User: What chemical problem does this site pose? The target is a nuclear transport factor 2 family protein from Actinomycetes, and the binder is a nanobody.

Target sequence: MYDELELKAVALEYTRCINAGDLDGLLALFAENVRFEDPVGSRPIHGKAAVRERLADAVRGRVHETPGQIVAAHDGRHIAIPVTILIDDPEDPGGRRMKINIVSVCRFDRTRRIDDVRAFWGRTDVSFVETSTPEPAKETS

Starting nanobody: QVQLVESGGGLVQAGGSLRLSCAASGSIRNILEMGWYRQAPGKQRELVAAIFVLYFLTYADSVKGRFTLSRDNAKNTVYLQMNSLKPEDTAVYYCNVQTENGYWGQGTQVTVSS

In silico complex, binder last:
């Protein structure tokens, strides 16, 4: 019971930190040798320094994460986090924000630090949304 | 109505280089992915390289380290720099642009002689 609730609390703290742009708080949640594969199928990145760079990019993109119901594995080591993110696409200036539906699987080490992240999402999980009061077919940023 | 204009193919000796380009024009919105596929005679079309949203690059294992995909967002153009070419790279290369729909170029022949 304690281990599952503690792991879920780490995931909620991750969400709080990324939405606040708190990179120091985020990196405190990771193991030094973390493996981070996002999306699954891309080249994984390794270590806190590389993860900091990736998350800093997300903060620059004004990321906002909304978690769904977090599920814990019976092994006391894994959680699955459905999350919807909103983020700018810096490769499309003047484009709309992207909405991405993700399921992340996180693994924890013995000190309750995240040592593996696998984020599942692909082309069909990306949509483009208005950044202001909705109006059909036109984009703002 | 997306139009794809491919260029840069041709005949080259093994060990040489070519640079392919693909310019996308027309009613282009919300590009999810841009890249290159190839088809050799008697083979199925295969992914060579693609740029997915948020700068995620994918390369076929057979071309990693030799081919480099890049994108000029201002021109909606992707480039495939092909170095250290081998005869097995001989194929028709197709530009692909994915939005809500998939668009394909007409193909450009790359021939690598030994």
């Amino acid at each position: 019971m304690y281990d599952e609730l503690e792991l879920k609390a780490v995931a909620l703290e991750y969400t709080r930190c990324i939405n606040a742009g708190d990179l120091d708080g985020l990196l405190a949640l990771f193991a030094e040798n973390v493996r981070f594969e996002d999306p699954v199928g891309s080249r994984p990145i390794h270590g806190k320094a590389a993860v900091r760079e990736r998350l800093a990019d997300a903060v620059r993109g004004r990321v906002h994460e909304t978690p769904g119901q977090i599920v814990a594995a019976h092994d006391g080591r894994h959680i699955a986090i459905p999350v919807t993110i909103l983020i700018d696409d810096p490769e499309d200036p003047g484009g709309r924000r992207m909405k991405i539906n993700i399921v992340s699987v996180c693994r924890f080490d013995r000190t309750r630090r995240i040592d593996d992240v696998r984020a599942f999402w692909g082309r069909t999980d990306v949509s483009f949304v208005e950044t202001s009061t909705p109006e059909p077919a036109k984009e703002t940023s | 109505q997306v139009q794809l204009v491919e260029s840069g193919g041709g005949l080259v000796q093994a060990g040489g280089s070519l640079r392919l380009s693909c310019a996308a024009s027309g009613s282009i919105r919300n590009i999810l992915e841009m890249g290159w596929y190839r088809q050799a005679p008697g083979k199925q079309r295969e992914l060579v390289a693609a740029i997915f949203v948020l700068y995620f690059l994918t390369y076929a294992d057979s071309v990693k380290g030799r081919f480099t995909l890049s994108r000029d967002n201002a021109k909606n153009t992707v480039y495939l720099q092909m170095n250290s070419l081998k005869p097995e790279d001989t194929a028709v290369y197709y530009c692909n642009v994915q939005t809500e729909n998939g668009y394909w170029g007409q193909g450009t022949q790359v021939t690598v002689s030994s």

Model: The site mixes exposed hydrophobic groups, including Trp121, Met98 and Val126, with charged ones such as Arg123 and Glu91. A binder has to cover the former without stranding the latter away from water. The structures and the changes in binding described here are all predictions, not measurements. Numbering runs sequentially along each chain, without an antibody scheme.

User: With the starting design as the reference, what does L54E do in CDR2?

Model: It ranks lower. The binder's Leu54 rests against the target's Met98, while the glutamate candidate has no reliable predicted placement. A charge probably suits this greasy spot poorly.

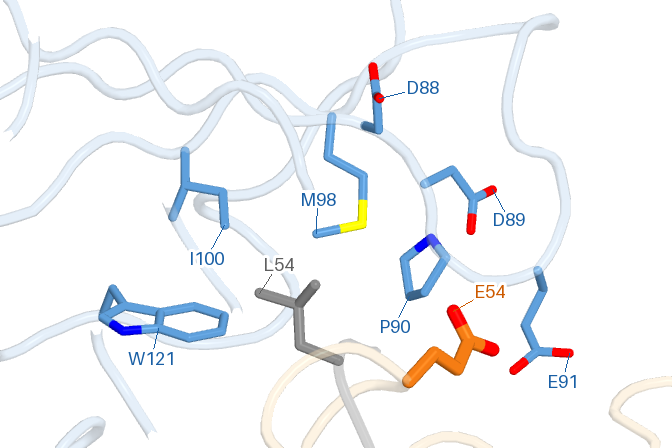
L54E near the target's Pro90, Met98 and Trp121, with the old side chain gray, the new one orange and target residues blue. Only one of the repeated predictions is pictured each time, with dashes for its possible hydrogen bonds; the discussion ignores those that don't recur across predictions.

User: And V53E, next door?

Model: This also ranks lower. Val53 lies against the target's Met98 and Trp121, where burying a carboxylate would likely be costly, though the candidate's position is uncertain.

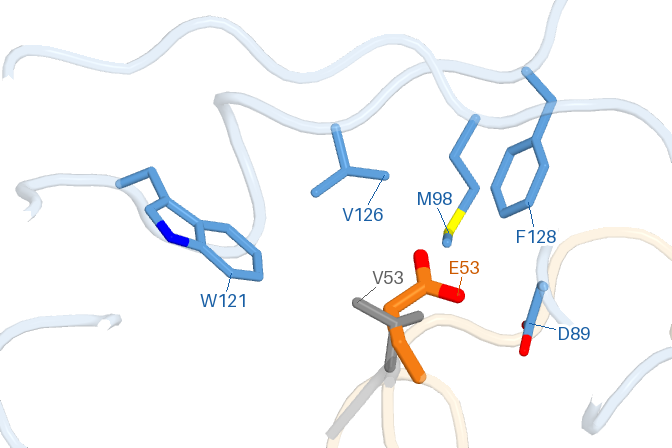
V53E, overlaid on the reference pose, near the target's Met98, Trp121 and Val126.

User: What about F52I in the same loop?

Model: The candidate ranks lower. Phe52 spreads across the target's Trp121, Gly122 and Arg123. Isoleucine may be too small to replace that flat ring, but no dependable pose confirms it.

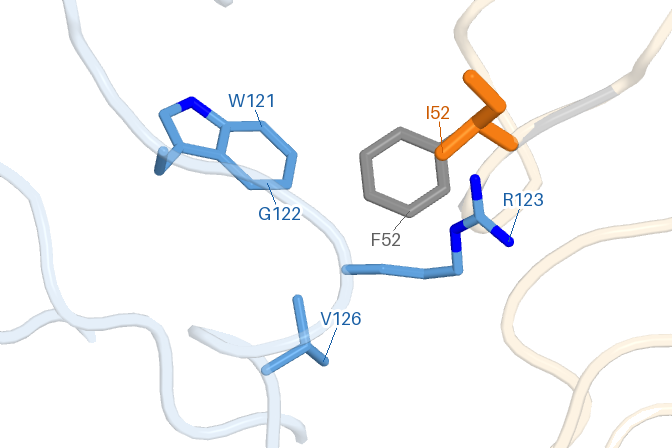
F52I, overlaid on the reference pose, beside the target's Trp121, Gly122 and Arg123.

User: How does F56I, also in CDR2, compare?

Model: It ranks higher and becomes the reference. Phe56 touches the target's Asp38, Pro39, Arg54 and Trp121; isoleucine keeps only Pro39 and Trp121. A compact side chain may fit that nonpolar pair without crowding the charged neighbours.

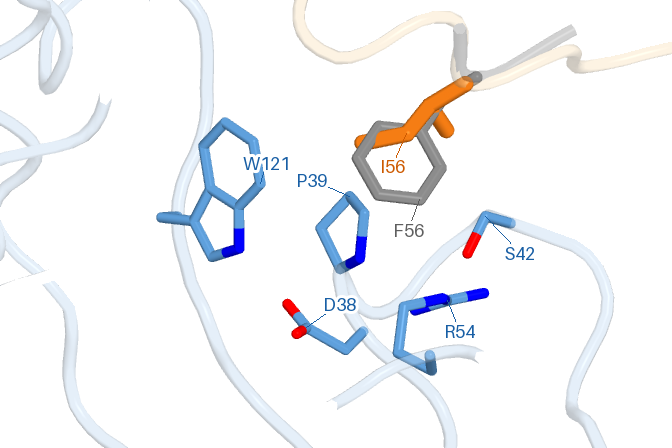
F56I among the target's Asp38, Pro39, Arg54 and Trp121.

User: What happens with L54V?

Model: It ranks far lower. In the new reference, Leu54 nestles among the target's Ile87, Pro90, Met98 and Trp121. Valine may not reach them, although its pose is unresolved.

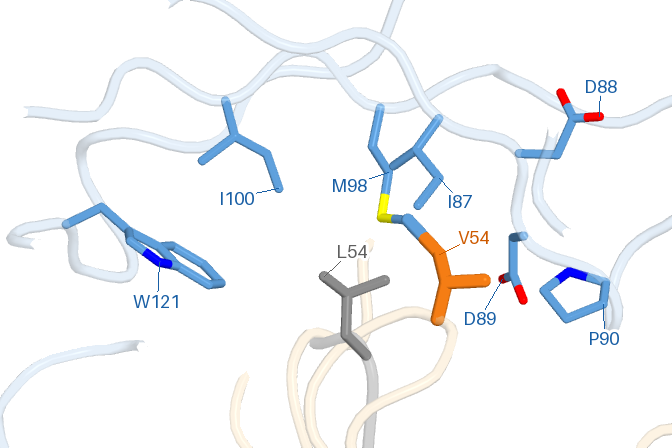
L54V with the target's Ile87, Pro90, Met98 and Trp121.

User: And V53A?

Model: Alanine ranks much lower, with no trustworthy pose. It lacks the two methyl groups valine offers the target's Met98 and Trp121. Taken with the glutamate result, this suggests a need for nonpolar bulk.

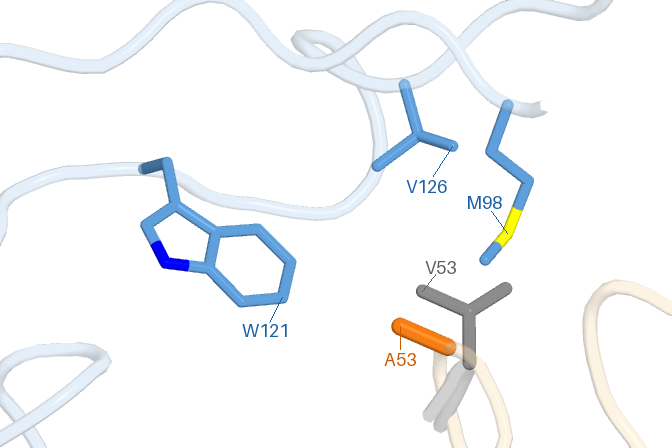
V53A near the target's Met98, Trp121 and Val126.

User: What does T58G do at the end of CDR2?

Model: That ranks lower. Thr58 only grazes the target's Gly41, so lost contact explains little, and the candidate's placement is unclear. Glycine might loosen the backbone.

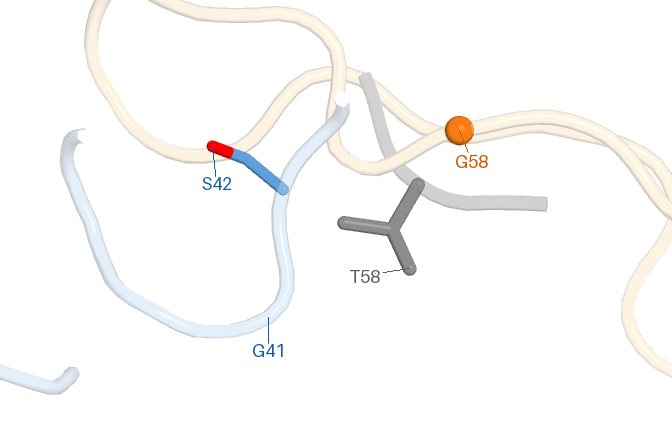
T58G beside the target's Gly41 and Ser42.

User: How about R29K in CDR1?

Model: The ranking is essentially unchanged, so the reference stays. The binder's Arg29 sits near the target's Arg96, positive against positive. Lysine keeps the charge but makes no lasting contact.

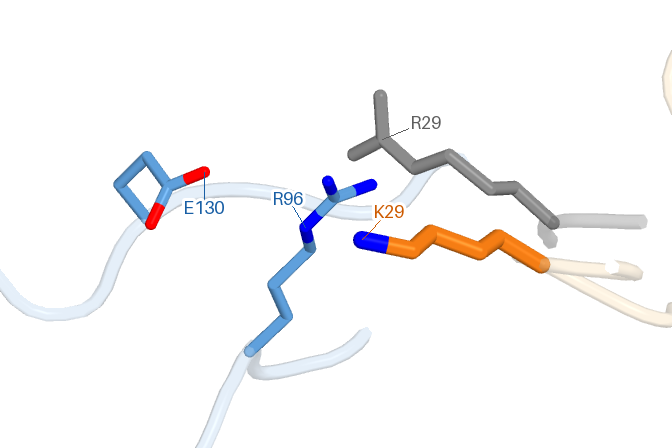
R29K near the target's Arg96 and Glu130.

User: And Q98R in CDR3?

Model: It ranks about level and is not kept. The binder's Gln98 leans on the target's Arg123, whereas arginine just brushes it, perhaps limiting any repulsion.

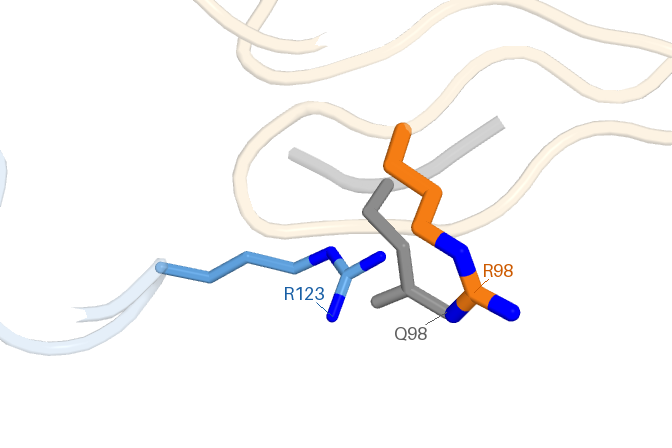
Q98R beside the target's Arg123.

User: What about L54I?

Model: It ranks far lower, without a dependable pose. Isoleucine matches leucine in size but branches nearer the backbone, as valine does. The hollow formed by the target's Ile87, Pro90, Met98 and Trp121 seems to need leucine's shape as well as its hydrophobicity.

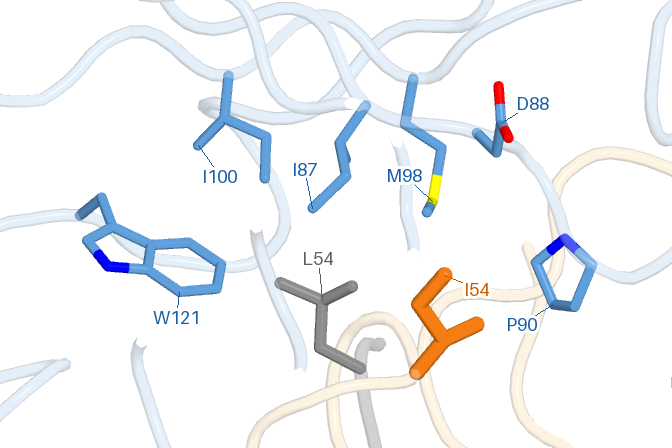
L54I among the target's Ile87, Pro90, Met98 and Trp121.

User: And the same swap in CDR1, L32I?

Model: This one ranks higher and joins F56I in the reference. Ile32 keeps leucine's contacts with the target's Arg123 and Val126 but loses Phe128. Meanwhile the binder's Phe52 and Val53 reach Val126, and its Tyr55 hydrogen-bonds to Glu91. The benefit may come from neighbours settling more closely.

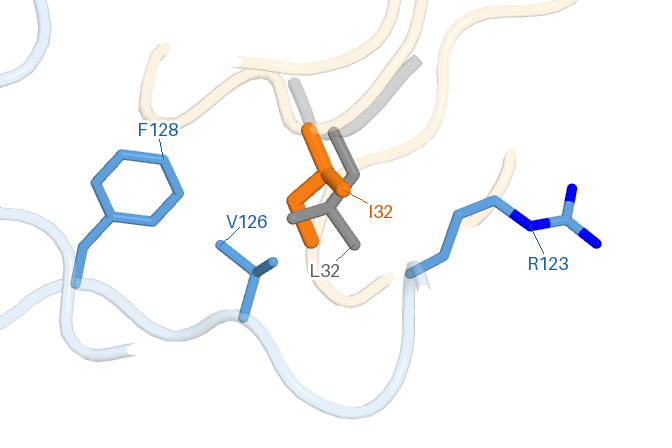
L32I with the target's Arg123, Val126 and Phe128.

User: How does F52I fare in this background?

Model: Again it ranks lower. Phe52 now spans the target's Pro39, Trp121, Gly122, Arg123 and Val126, and isoleucine retains only Trp121. The binder's Leu54 also loses Pro90. The ring appears to tie the site together.

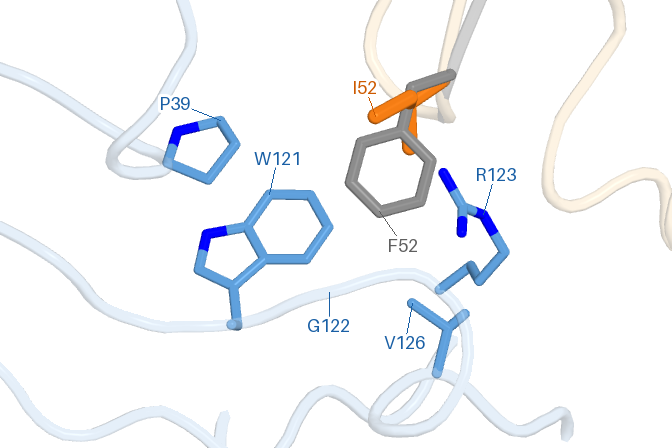
F52I near the target's Pro39, Trp121, Gly122, Arg123 and Val126.

User: What does T58M do?

Model: It ranks far higher and is carried forward. Thr58 has no persistent contact in the reference, but methionine lies along the target's Pro39, Gly41 and Ser42. Its length plausibly reaches a loop that threonine and glycine cannot cover. The binder's Ile32 also picks up Phe128, and its Asn96 and Gln98 hydrogen-bond to Arg123, while its Tyr55 and Asn73 lose hydrogen bonds to Glu91.

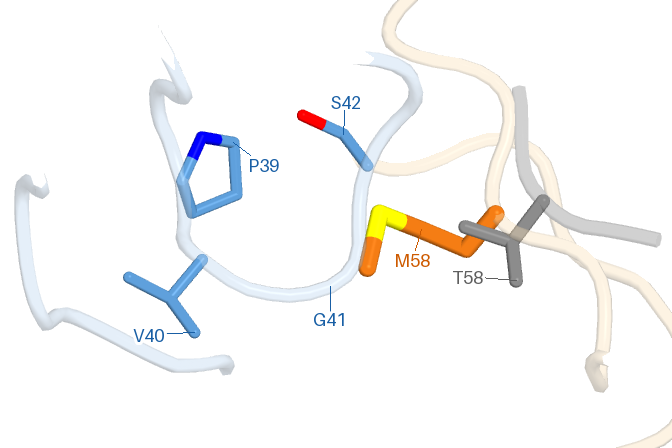
T58M beside the target's Pro39, Val40, Gly41 and Ser42.

User: And E33I in CDR1?

Model: The candidate ranks much lower. Glu33 forms a salt bridge with the target's Arg123, which isoleucine cannot replace. The binder's Tyr37 loses its hydrogen bond to that arginine, Phe52 leaves Val126 and Met58 leaves Pro39. New hydrogen bonds from the binder's Asn30 to Asp89, Asp92 and Arg96 apparently do not compensate.

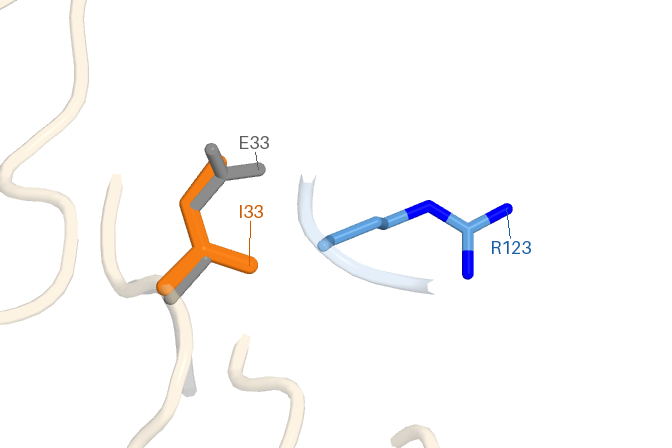
E33I beside the target's Arg123.

User: What about F52Y?

Model: Tyrosine ranks far lower. Of phenylalanine's broad contact, only a glancing touch on the target's Arg123 remains. The binder's Met58 loses Pro39 and its Arg71 loses a salt bridge to Glu91, though Tyr55 regains its hydrogen bond there. There may be no room for the hydroxyl.

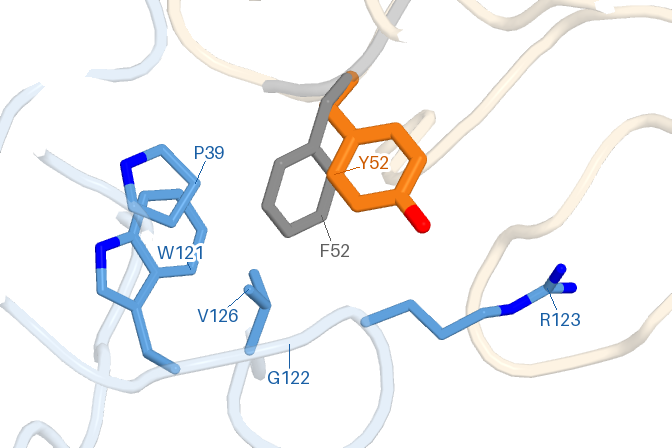
F52Y with the target's Pro39, Trp121, Gly122, Arg123 and Val126.

User: How does R29Y compare?

Model: It ranks much the same, leaving the reference in place. Tyrosine removes the positive charge near the target's Arg96 and finds no steady partner. The binder's Glu100 gains a salt bridge to that arginine, so the contacts leave the tie unexplained.

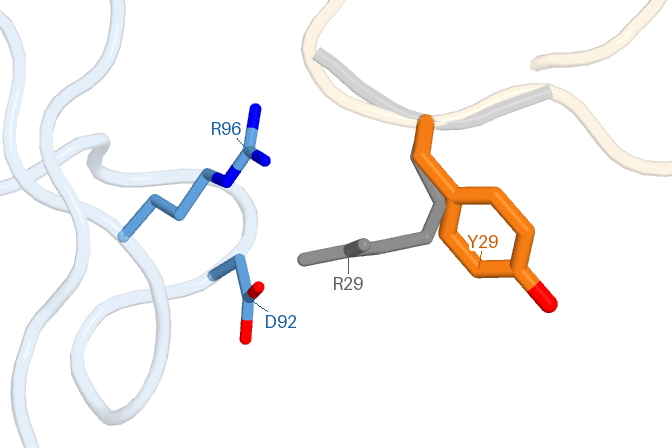
R29Y near the target's Asp92 and Arg96.

User: And Q98L?

Model: Its rank hardly moves, and it is not adopted. Leucine still lies against the target's Arg123 but cannot make glutamine's hydrogen bond. The binder's Asn96 loses its bond to Arg123 too, and Met58 loses Pro39. Those bonds seem dispensable.

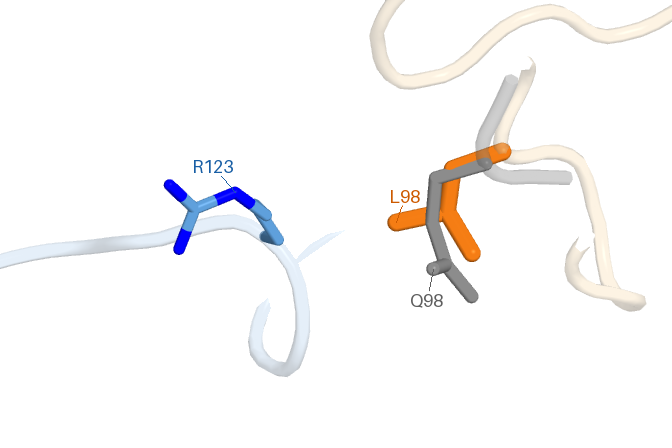
Q98L beside the target's Arg123.

User: Which design is best overall?

Model: The one carrying L32I+F56I+T58M, which ranks far higher than the start and has a confidently predicted interface.

Final sequence: QVQLVESGGGLVQAGGSLRLSCAASGSIRNIIEMGWYRQAPGKQRELVAAIFVLYILMYADSVKGRFTLSRDNAKNTVYLQMNSLKPEDTAVYYCNVQTENGYWGQGTQVTVSS

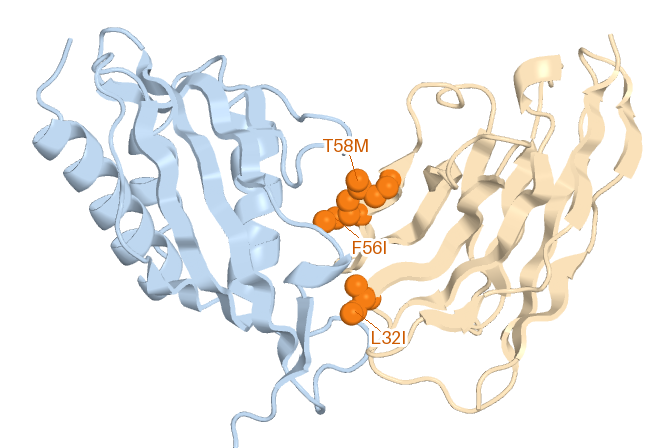
The final complex, with the target pale blue, the binder pale orange and side chains that differ from the start as orange spheres.

User: So what does this target want from a binder?

Model: The predictions favor a closely fitted hydrophobic CDR2: Phe52 across the target's Trp121 to Arg123, Val53 against Met98 and Trp121, and Leu54 against Ile87, Pro90 and Met98. They prefer compact Ile56 by Pro39 and a long Met58 along the loop from Pro39 to Ser42. In CDR1, they favor Ile32 against Val126 and the acidic Glu33 paired with the target's Arg123.

Binder positions 29 and 98 tolerate the substitutions tried. The predictions argue against negative charge or smaller side chains at 53 and 54, branching near the backbone at 54, isoleucine or tyrosine at 52, glycine at 58, and giving up the salt bridge at 33.